# Reading a nanobody's interface with a VRR-NUC domain

The surface this nanobody covers is mostly helical, with exposed leucines among charged and polar side chains and an acidic loop alongside. It belongs to a VRR-NUC domain-containing protein from Lactobacillales.

Target sequence: MQIENDIENYLIKKVELLGGLCMKFVSPGRRGVPDRIILIDGKTFFVELKRPGGVLRKDQLKMKEKFEKQGISVYVVETKQKADVLLTVIQQ

Starting nanobody: QVQLQESGGGLVQPGGSLRLSCAASGRIGSNYVMSWFRQAPGKEREFVAVARWSDGATFYADSVQGRFTVSRDDAKNTVYLQMNSLKPEDTAVYYCAIRRIGGSSYAVTYWGQGTQVTVSA

Backbone model:
């Protein structure tokens, strides 16, 4: 909980400094959608936040697979190091 | 168009320091971000530090937080990366890059040529 919020705030602050939006993502009536959508420089990224050692719930895993079937990646971020990997991808 | 020139790389012992410079050939507007990236052999490129030109706001990759400091000199169109407490895992080619904030989907990132930093005993 606290560790996950720290990683979430870390990611939000960095995306906003880069000029992007990092918003909560919801889809009413559907379980397991990614926690965050990032919009930056004409690009869109979906992010699932977990605490270190956390695993995707069954509904989250199923939804990630559905996104990937449509050619859309869901980034699973459970550490600041993983967030930095995503921030590198975002800046390319 | 902007050309970027890195300098200041070299060989240093663990625990040592280096200061990298990135000079831009043209004026940098307030809508730009200058960044440092690095790429070690066989690894993907990773961001190291970011400096927003408009207000000087900065942030760092977690792996270098507290050891590296980015600064800028507006008069010289130059960004610096002060690297302290260097470790062998900091060995990489360091690149500077500039990107416009809020650009179109066709916005281009301009890259420097890179400067080698080697940290070994």
């Amino acid at each position: 909980m606290q560790i996950e919020n720290d990683i979430e705030n870390y990611l939000i602050k960095k995306v906003e400094l880069l000029g992007g939006l990092c918003m909560k993502f919801v889809s009413p009536g559907r379980r397991g959608v990614p926690d965050r959508i990032i919009l930056i420089d004409g690009k869109t990224f979906f992010v699932e936040l977990k605490r270190p050692g956390g695993v995707l719930r069954k509904d989250q895993l199923k939804m990630k697979e559905k996104f990937e079937k449509q050619g859309i990646s869901v980034y699973v971020v459970e550490t600041k190091q993983k967030a930095d990997v995503l921030l590198t991808v975002i800046q390319q | 168009q902007v050309q970027l020139q890195e300098s200041g790389g070299g060989l240093v012992q663990p625990g040592g320091s280096l200061r990298l410079s990135c000079a831009a050939s043209g004026r940098i507007g307030s809508n730009y971000v200058m960044s440092w990236f690095r790429q070690a052999p066989g690894k993907e490129r990773e961001f190291v530090a970011v400096a927003r030109w408009s207000d000087g706001a900065t942030f760092y990759a977690d792996s270098v937080q507290g050891r590296f400091t980015v600064s800028r000199d507006d008069a010289k169109n130059t960004v610096y990366l002060q690297m302290n407490s260097l470790k062998p895992e900091d060995t990489a080619v360091y690149y500077c890059a500039i990107r416009r904030i809020g650009g179109s989907s066709y916005a281009v990132t301009y890259w420097g040529q890179g400067t080698q930093v080697t940290v070994s005993a």

Every structure and outcome here reflects a computer's prediction of the interface, not a laboratory measurement. Numbering runs sequentially along each chain and follows no antibody scheme. Each trial mutates the best nanobody so far, called the parent sequence, and is judged against it.

## The three binding loops

In CDR2, R52 hydrogen-bonds to the backbone of target L17, while F59 lies against target K14, L17 and L18. What does R52N/F59M do?

Result: The pair is predicted to be very harmful, and no reliable binding arrangement emerges. Arginine's reach or the ring's broad surface may be missed.

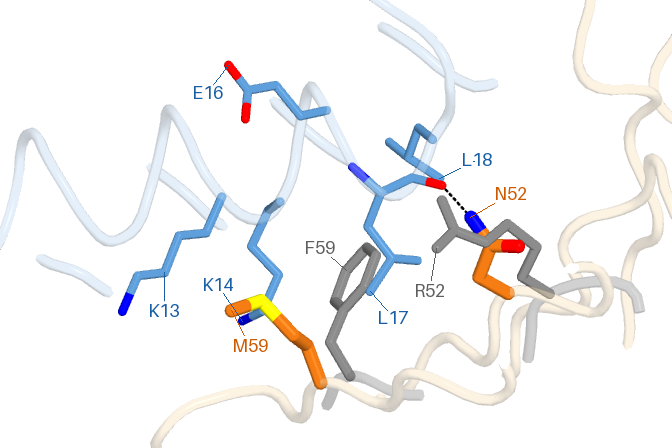
R52N/F59M near target K14, L17 and L18, with old side chains gray, new ones orange and target residues blue. The close-ups each come from a single predicted structure, whose polar contacts are dashed; only those that persist from model to model count as bonds in the text.

S35 in CDR1 hydrogen-bonds to target Q91. How does S35Y, with its hydroxyl on a ring, compare?

Result: It is a much poorer predicted binder, with no dependable placement. Tyrosine probably crowds a space that suits serine.

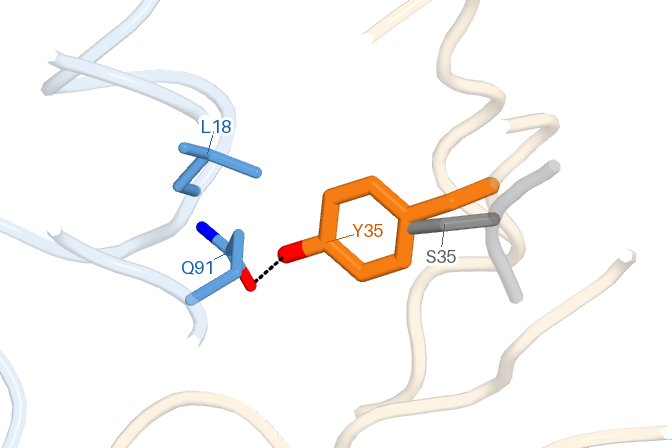
S35Y beside target L18 and Q91.

In CDR3, R99 forms a salt bridge with target D41 and a hydrogen bond to the backbone of target L18, while S105 grazes target D41 and G42. What follows from R99P/S105N?

Result: The variant badly underperforms in silico and finds no convincing fit. Proline can make neither of arginine's bonds, a plausible cause, though S105N may contribute.

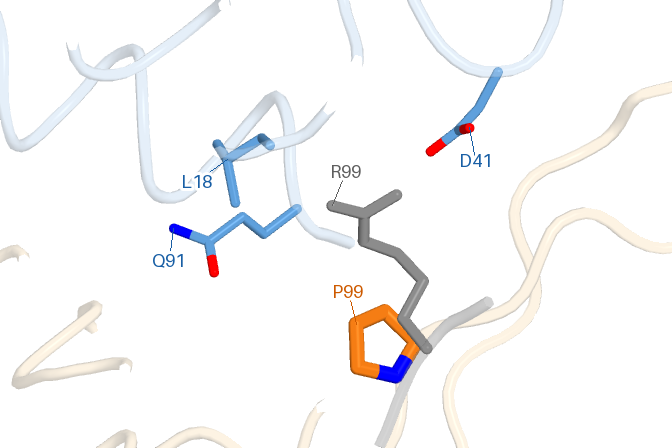
R99P overlaid on the parent's pose, with target L18, D41 and Q91.

T109 in CDR3 only brushes target Q91. What if T109V exchanges its hydroxyl for a methyl group?

Result: The mutation is predicted to be helpful and enters the parent sequence. V109 still only brushes Q91, while binder F47 gains packing against target T88. The local contacts do not explain the benefit.

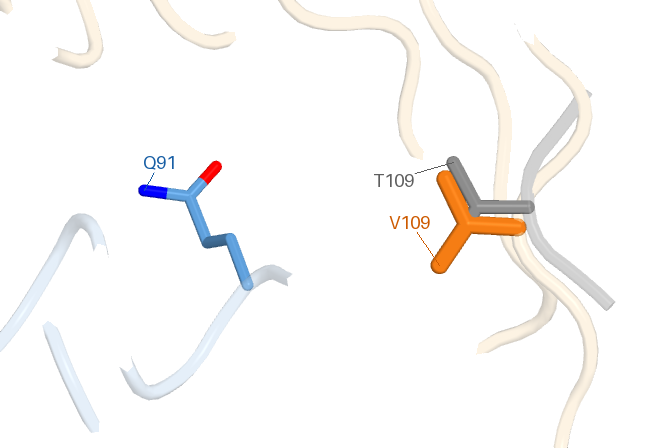
T109V beside target Q91.

S105 sits at the fringe of target D41 and G42. How does S105P fare?

Result: It is expected to hurt greatly, and the modelled complex becomes uncertain. Proline restricts the backbone and may distort CDR3.

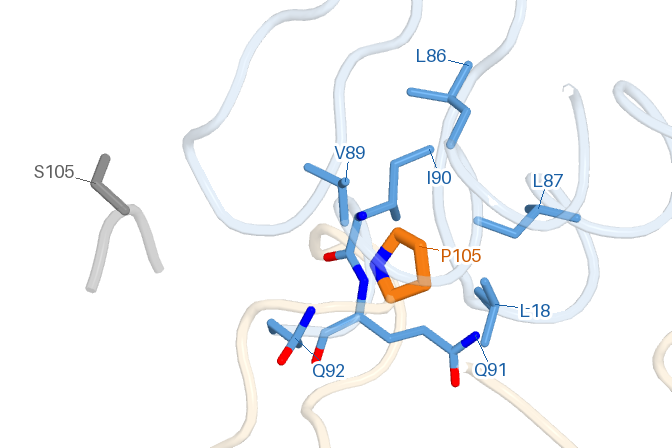
S105P overlaid on the parent's pose, with target L18, I90, Q91 and Q92.

## The helix face and the neighboring loop

F59 covers target K14, L17 and L18, and Y106 in CDR3 skims target D41. What happens when F59D/Y106N replaces both rings with small polar groups?

Result: This is a better predicted binder and becomes the parent sequence. D59 gives up L18, retains K14 and L17, and forms a salt bridge with K14. N106 rests against target K43.

The framework adjusts too: binder E44, R45 and E46 engage target V85, T88 and Q81, respectively, while F47 loses its packing on target T88 and D62 its hydrogen bonds to target Q81 and D84. Charge pairing may reseat the nanobody, but this trial cannot divide the credit between the mutations.

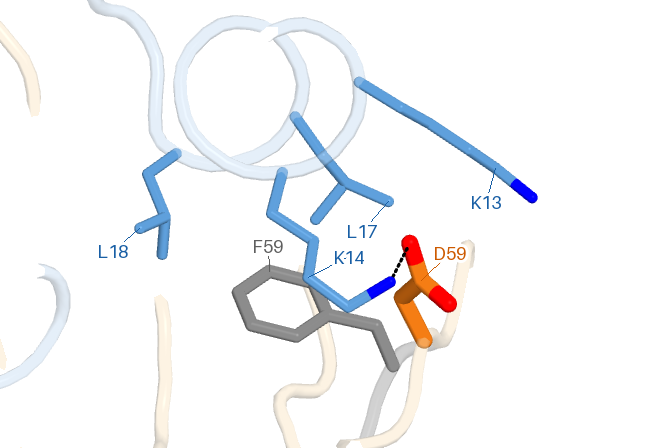
F59D among target K13, K14, L17 and L18.

R99 bonds to target D41 and the L18 backbone, and also leans on target Q91. What does reversing its charge with R99E do?

Result: The variant is predicted to bind far more weakly, with no trustworthy orientation. Glutamate probably repels D41, and it cannot donate arginine's hydrogen bond.

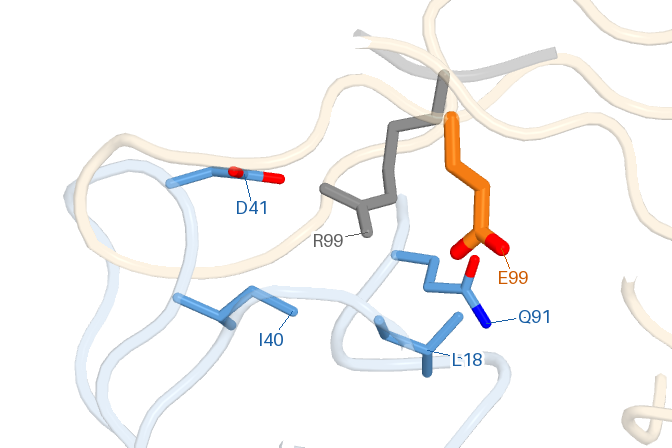
R99E overlaid on the parent's pose, with target L18, I40, D41 and Q91.

V50 in CDR2 nestles against target L17 and L18, and I101 in CDR3 just reaches target L18 and G19. What comes of enlarging both with V50L/I101Y?

Result: The pair is predicted to be harmless but no real advance, so it is not kept. L50 holds both leucines and Y101 packs against L18 and G19. Binder R45 adds a backbone hydrogen bond to target T88, and D59 a salt bridge to target K13. There seems to be room for this bulk, but no reward.

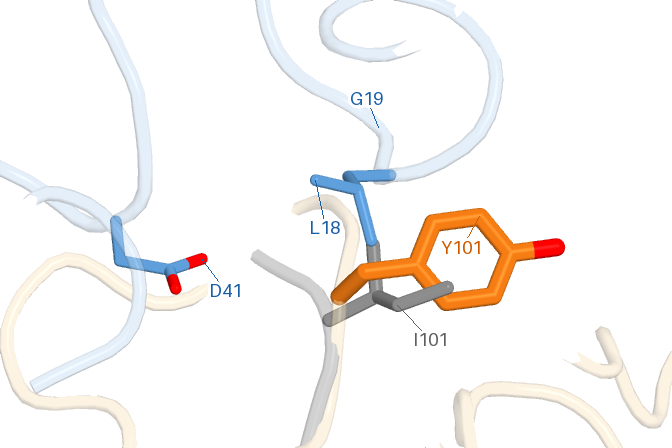
I101Y near target L18, G19 and D41.

A57 in CDR2 lightly touches target L17, as I101 does target L18 and G19. What about shrinking both with A57G/I101T?

Result: This is predicted to be very harmful, leaving the docking unresolved. Glycine may loosen CDR2, or threonine may suit the leucine surface poorly.

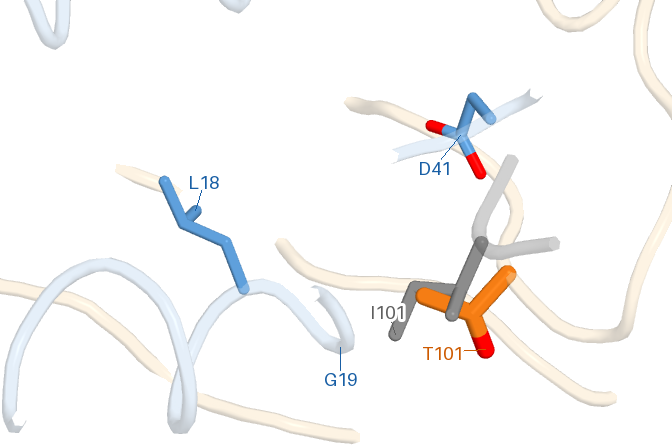
I101T near target L18, G19 and D41.

I101 has that same faint contact with target L18 and G19, and S105 skirts target D41. How does I101N/S105H compare?

Result: It is a much poorer predicted binder. Both new residues remain peripheral, yet binder R45, D59 and R99 gain contacts with target T88, K13 and I40, respectively. These contacts do not account for the decline.

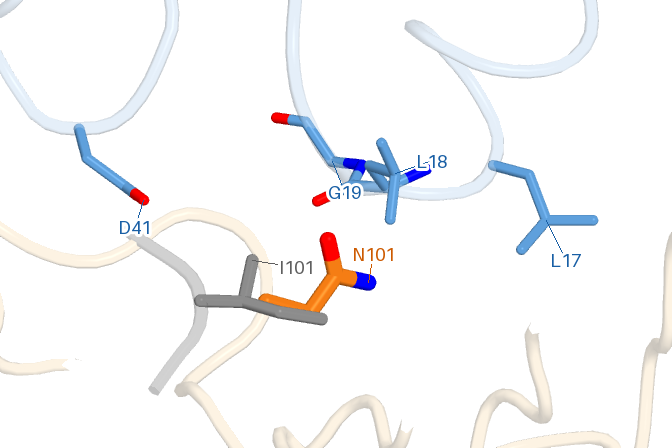
I101N with target L17, L18, G19 and D41.

## CDR2 and the target's lysines and leucines

D59 pairs with target K14 and touches target L17, while V109 grazes target Q91. What happens when D59F/V109T restores the starting residues?

Result: The variant underperforms in silico. F59 regains target L18, T109 hydrogen-bonds to the Q91 backbone, and binder D62 recovers its earlier bonds. However, the framework contacts with target V85, T88 and Q81 gained by E44, R45 and E46 disappear, suggesting that N106 alone cannot sustain them.

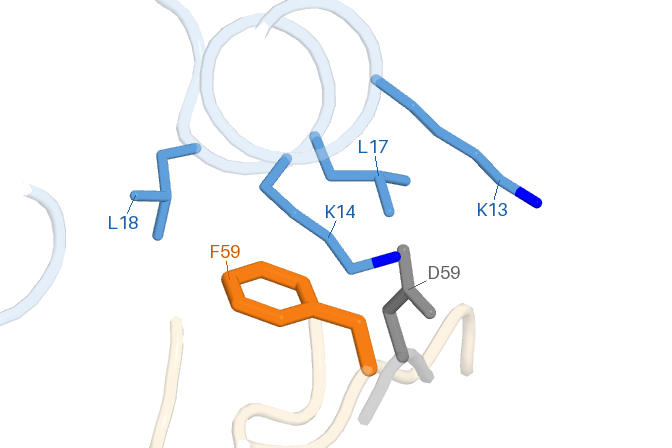
D59F among target K13, K14, L17 and L18.

And what of D59L alone, which puts a similarly shaped, uncharged side chain where aspartate meets target K14 and L17?

Result: It is predicted to bind more weakly. L59 touches both residues, but the salt bridge and the same framework contacts go, although D62 regains its backbone bond to target D84. This single mutation shows that aspartate contributes, probably through its charge.

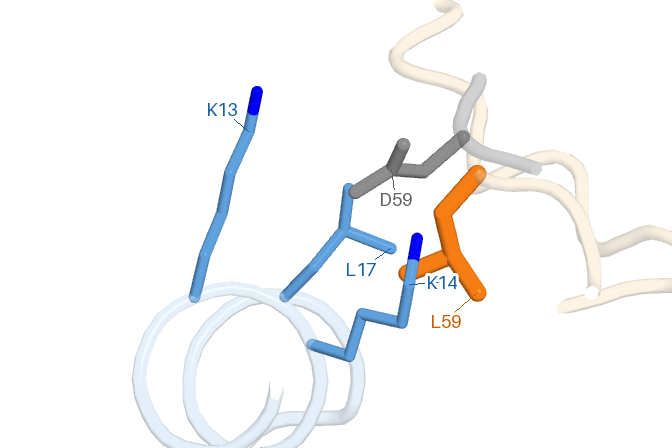
D59L beside target K13, K14 and L17.

V50 sits against target L17 and L18. What is the effect of V50T, which keeps the shape and introduces a hydroxyl?

Result: It is expected to hurt severely, and no clear binding mode remains. Burying a hydroxyl against leucines probably costs its hydrogen bonds to water without replacing them.

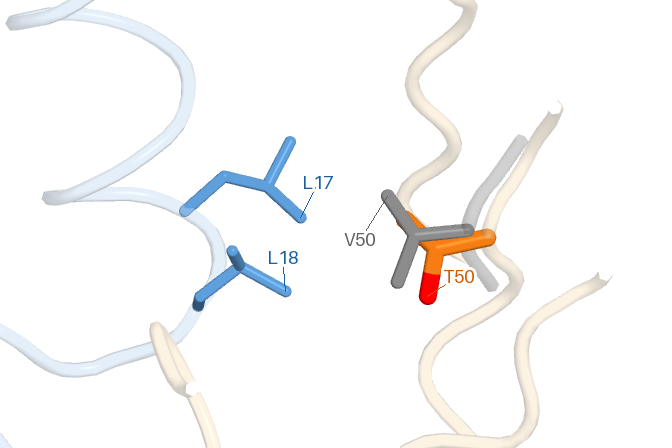
V50T overlaid on the parent's pose, with target L17 and L18.

D59 bridges to target K14, and R100 in CDR3 hardly reaches target D41. How does the charge-preserving D59E/R100K fare?

Result: It underperforms by a wide margin in silico. Yet E59 bridges to both target K13 and K14, K100 stays marginal, and binder R45 adds a backbone bond to target T88. The contacts offer no explanation, and either mutation could be responsible.

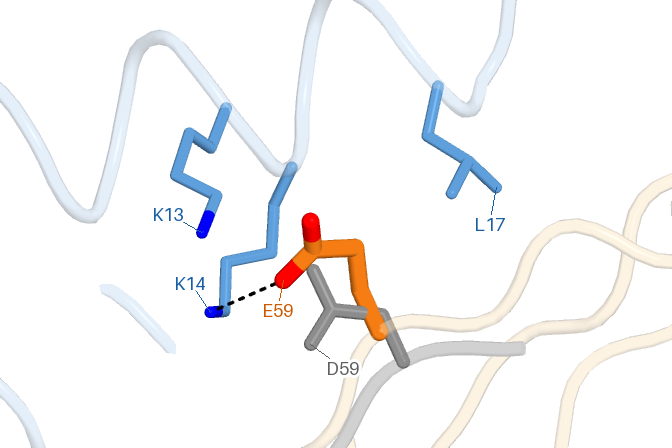
D59E beside target K13, K14 and L17.

## CDR3 and CDR2 around the leucine patch

R99 combines packing on target D41 and Q91 with bonds to target D41 and the L18 backbone. What does the hydrophobic R99L do?

Result: This is a far poorer predicted binder, with no settled position on the target. Nonpolar bulk apparently cannot replace arginine's charge and hydrogen bonding.

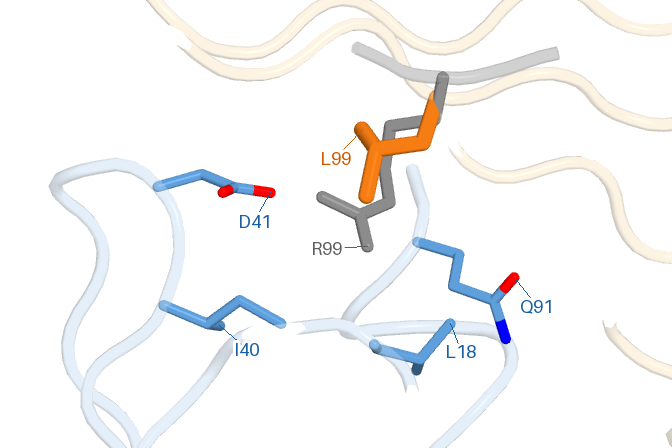
R99L among target L18, I40, D41 and Q91.

D59 contacts target K14 and L17, whereas G103 in CDR3 has no consistent partner. What follows from D59N/G103D?

Result: The pair is predicted to be very harmful, and the nanobody cannot be placed reliably. Asparagine forfeits the salt bridge, but so does leucine at a smaller cost, so losing the flexible glycine may also matter.

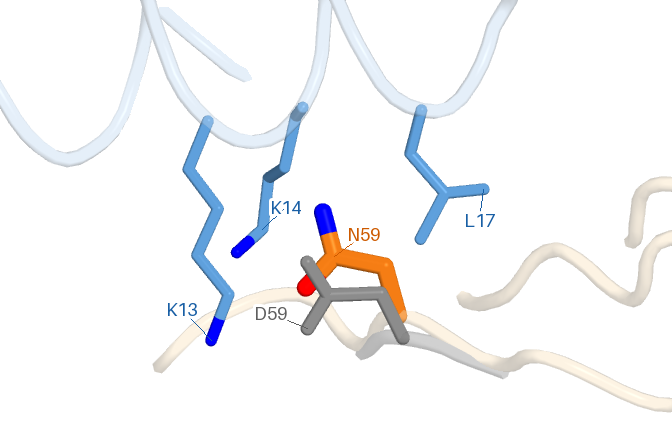
D59N overlaid on the parent's pose, with target K13, K14 and L17.

R52 hydrogen-bonds to the backbone of target L17, and G102 in CDR3 skims target D41. What does R52N/G102R bring?

Result: The variant is predicted to bind much more weakly. N52 merely brushes L17, R102 finds no steady partner, and binder R99 loses its packing on target Q91. Binder R45 and D59 gain contacts with target T88 and K13. The missing hydrogen bond may be to blame, though R52N is never tested alone.

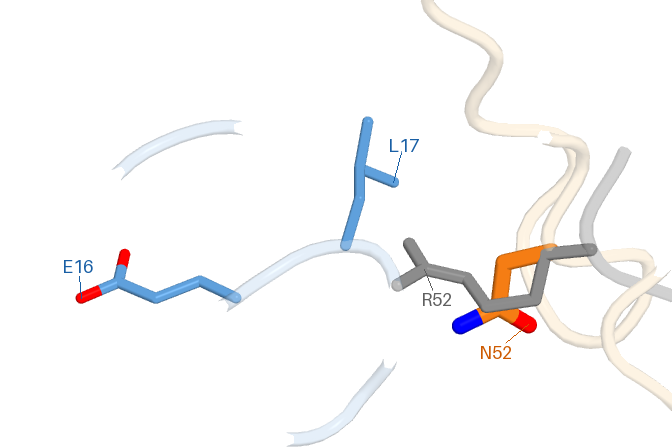
R52N beside target E16 and L17.

V50 presses on target L17 and L18, with A57 at the edge of L17. How does V50Y/A57M compare?

Result: It is expected to hurt greatly, and yields no credible complex. Tyrosine may overfill a site that accommodates valine or leucine, though methionine could also interfere.

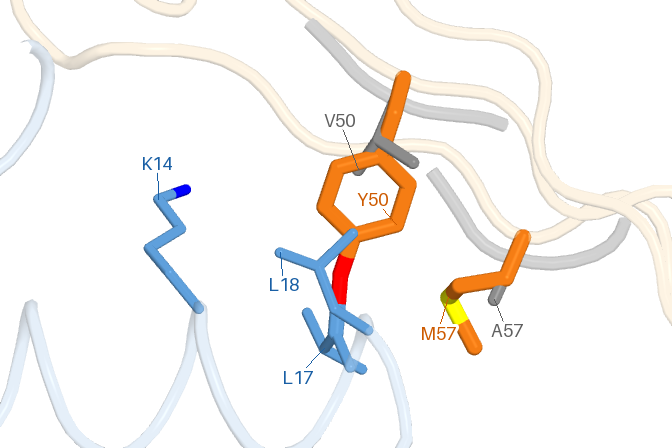
V50Y/A57M near target K14, L17 and L18.

## The whole interface

The best design carries F59D/Y106N/T109V. It outperforms the starting nanobody in silico, and its interface is modelled with confidence.

Final nanobody: QVQLQESGGGLVQPGGSLRLSCAASGRIGSNYVMSWFRQAPGKEREFVAVARWSDGATDYADSVQGRFTVSRDDAKNTVYLQMNSLKPEDTAVYYCAIRRIGGSSNAVVYWGQGTQVTVSA

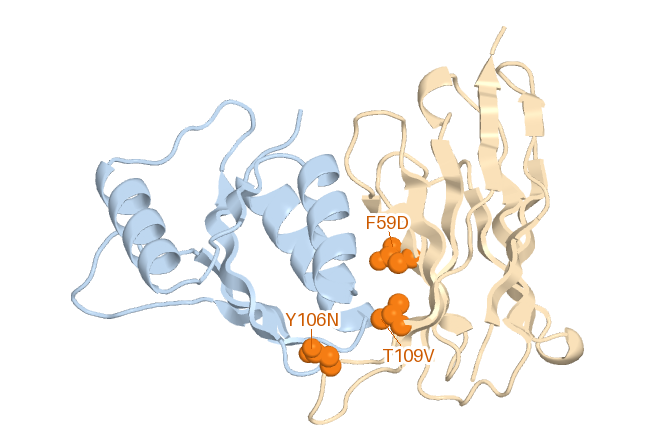
The final complex, with the target pale blue, the binder pale orange and the F59D/Y106N/T109V side chains as orange spheres.

What does this target want from a binder? The predictions favor a nonpolar center bordered by matched charges. Binder position 50 calls for a modest aliphatic side chain against target L17 and L18. Beside it, they favor arginine at 99 for target D41 and the L18 backbone, and aspartate at 59 for target K14. A small serine at 35 suits target Q91, and, on less direct evidence, arginine at 52 suits the target's L17 backbone.

Binder V109 helps for unclear reasons, and the separate contribution of N106 is unknown. Framework residues F37, E44 to F47 and D62 cover the target helix from K80 to Q91, though no trial mutates them.

The predictions argue against a hydroxyl at binder position 50, a large ring at 35, proline at 105 and replacing R99. They also favor caution with the loop residues at the rim, since a variant can gain contacts and still be a poorer predicted binder.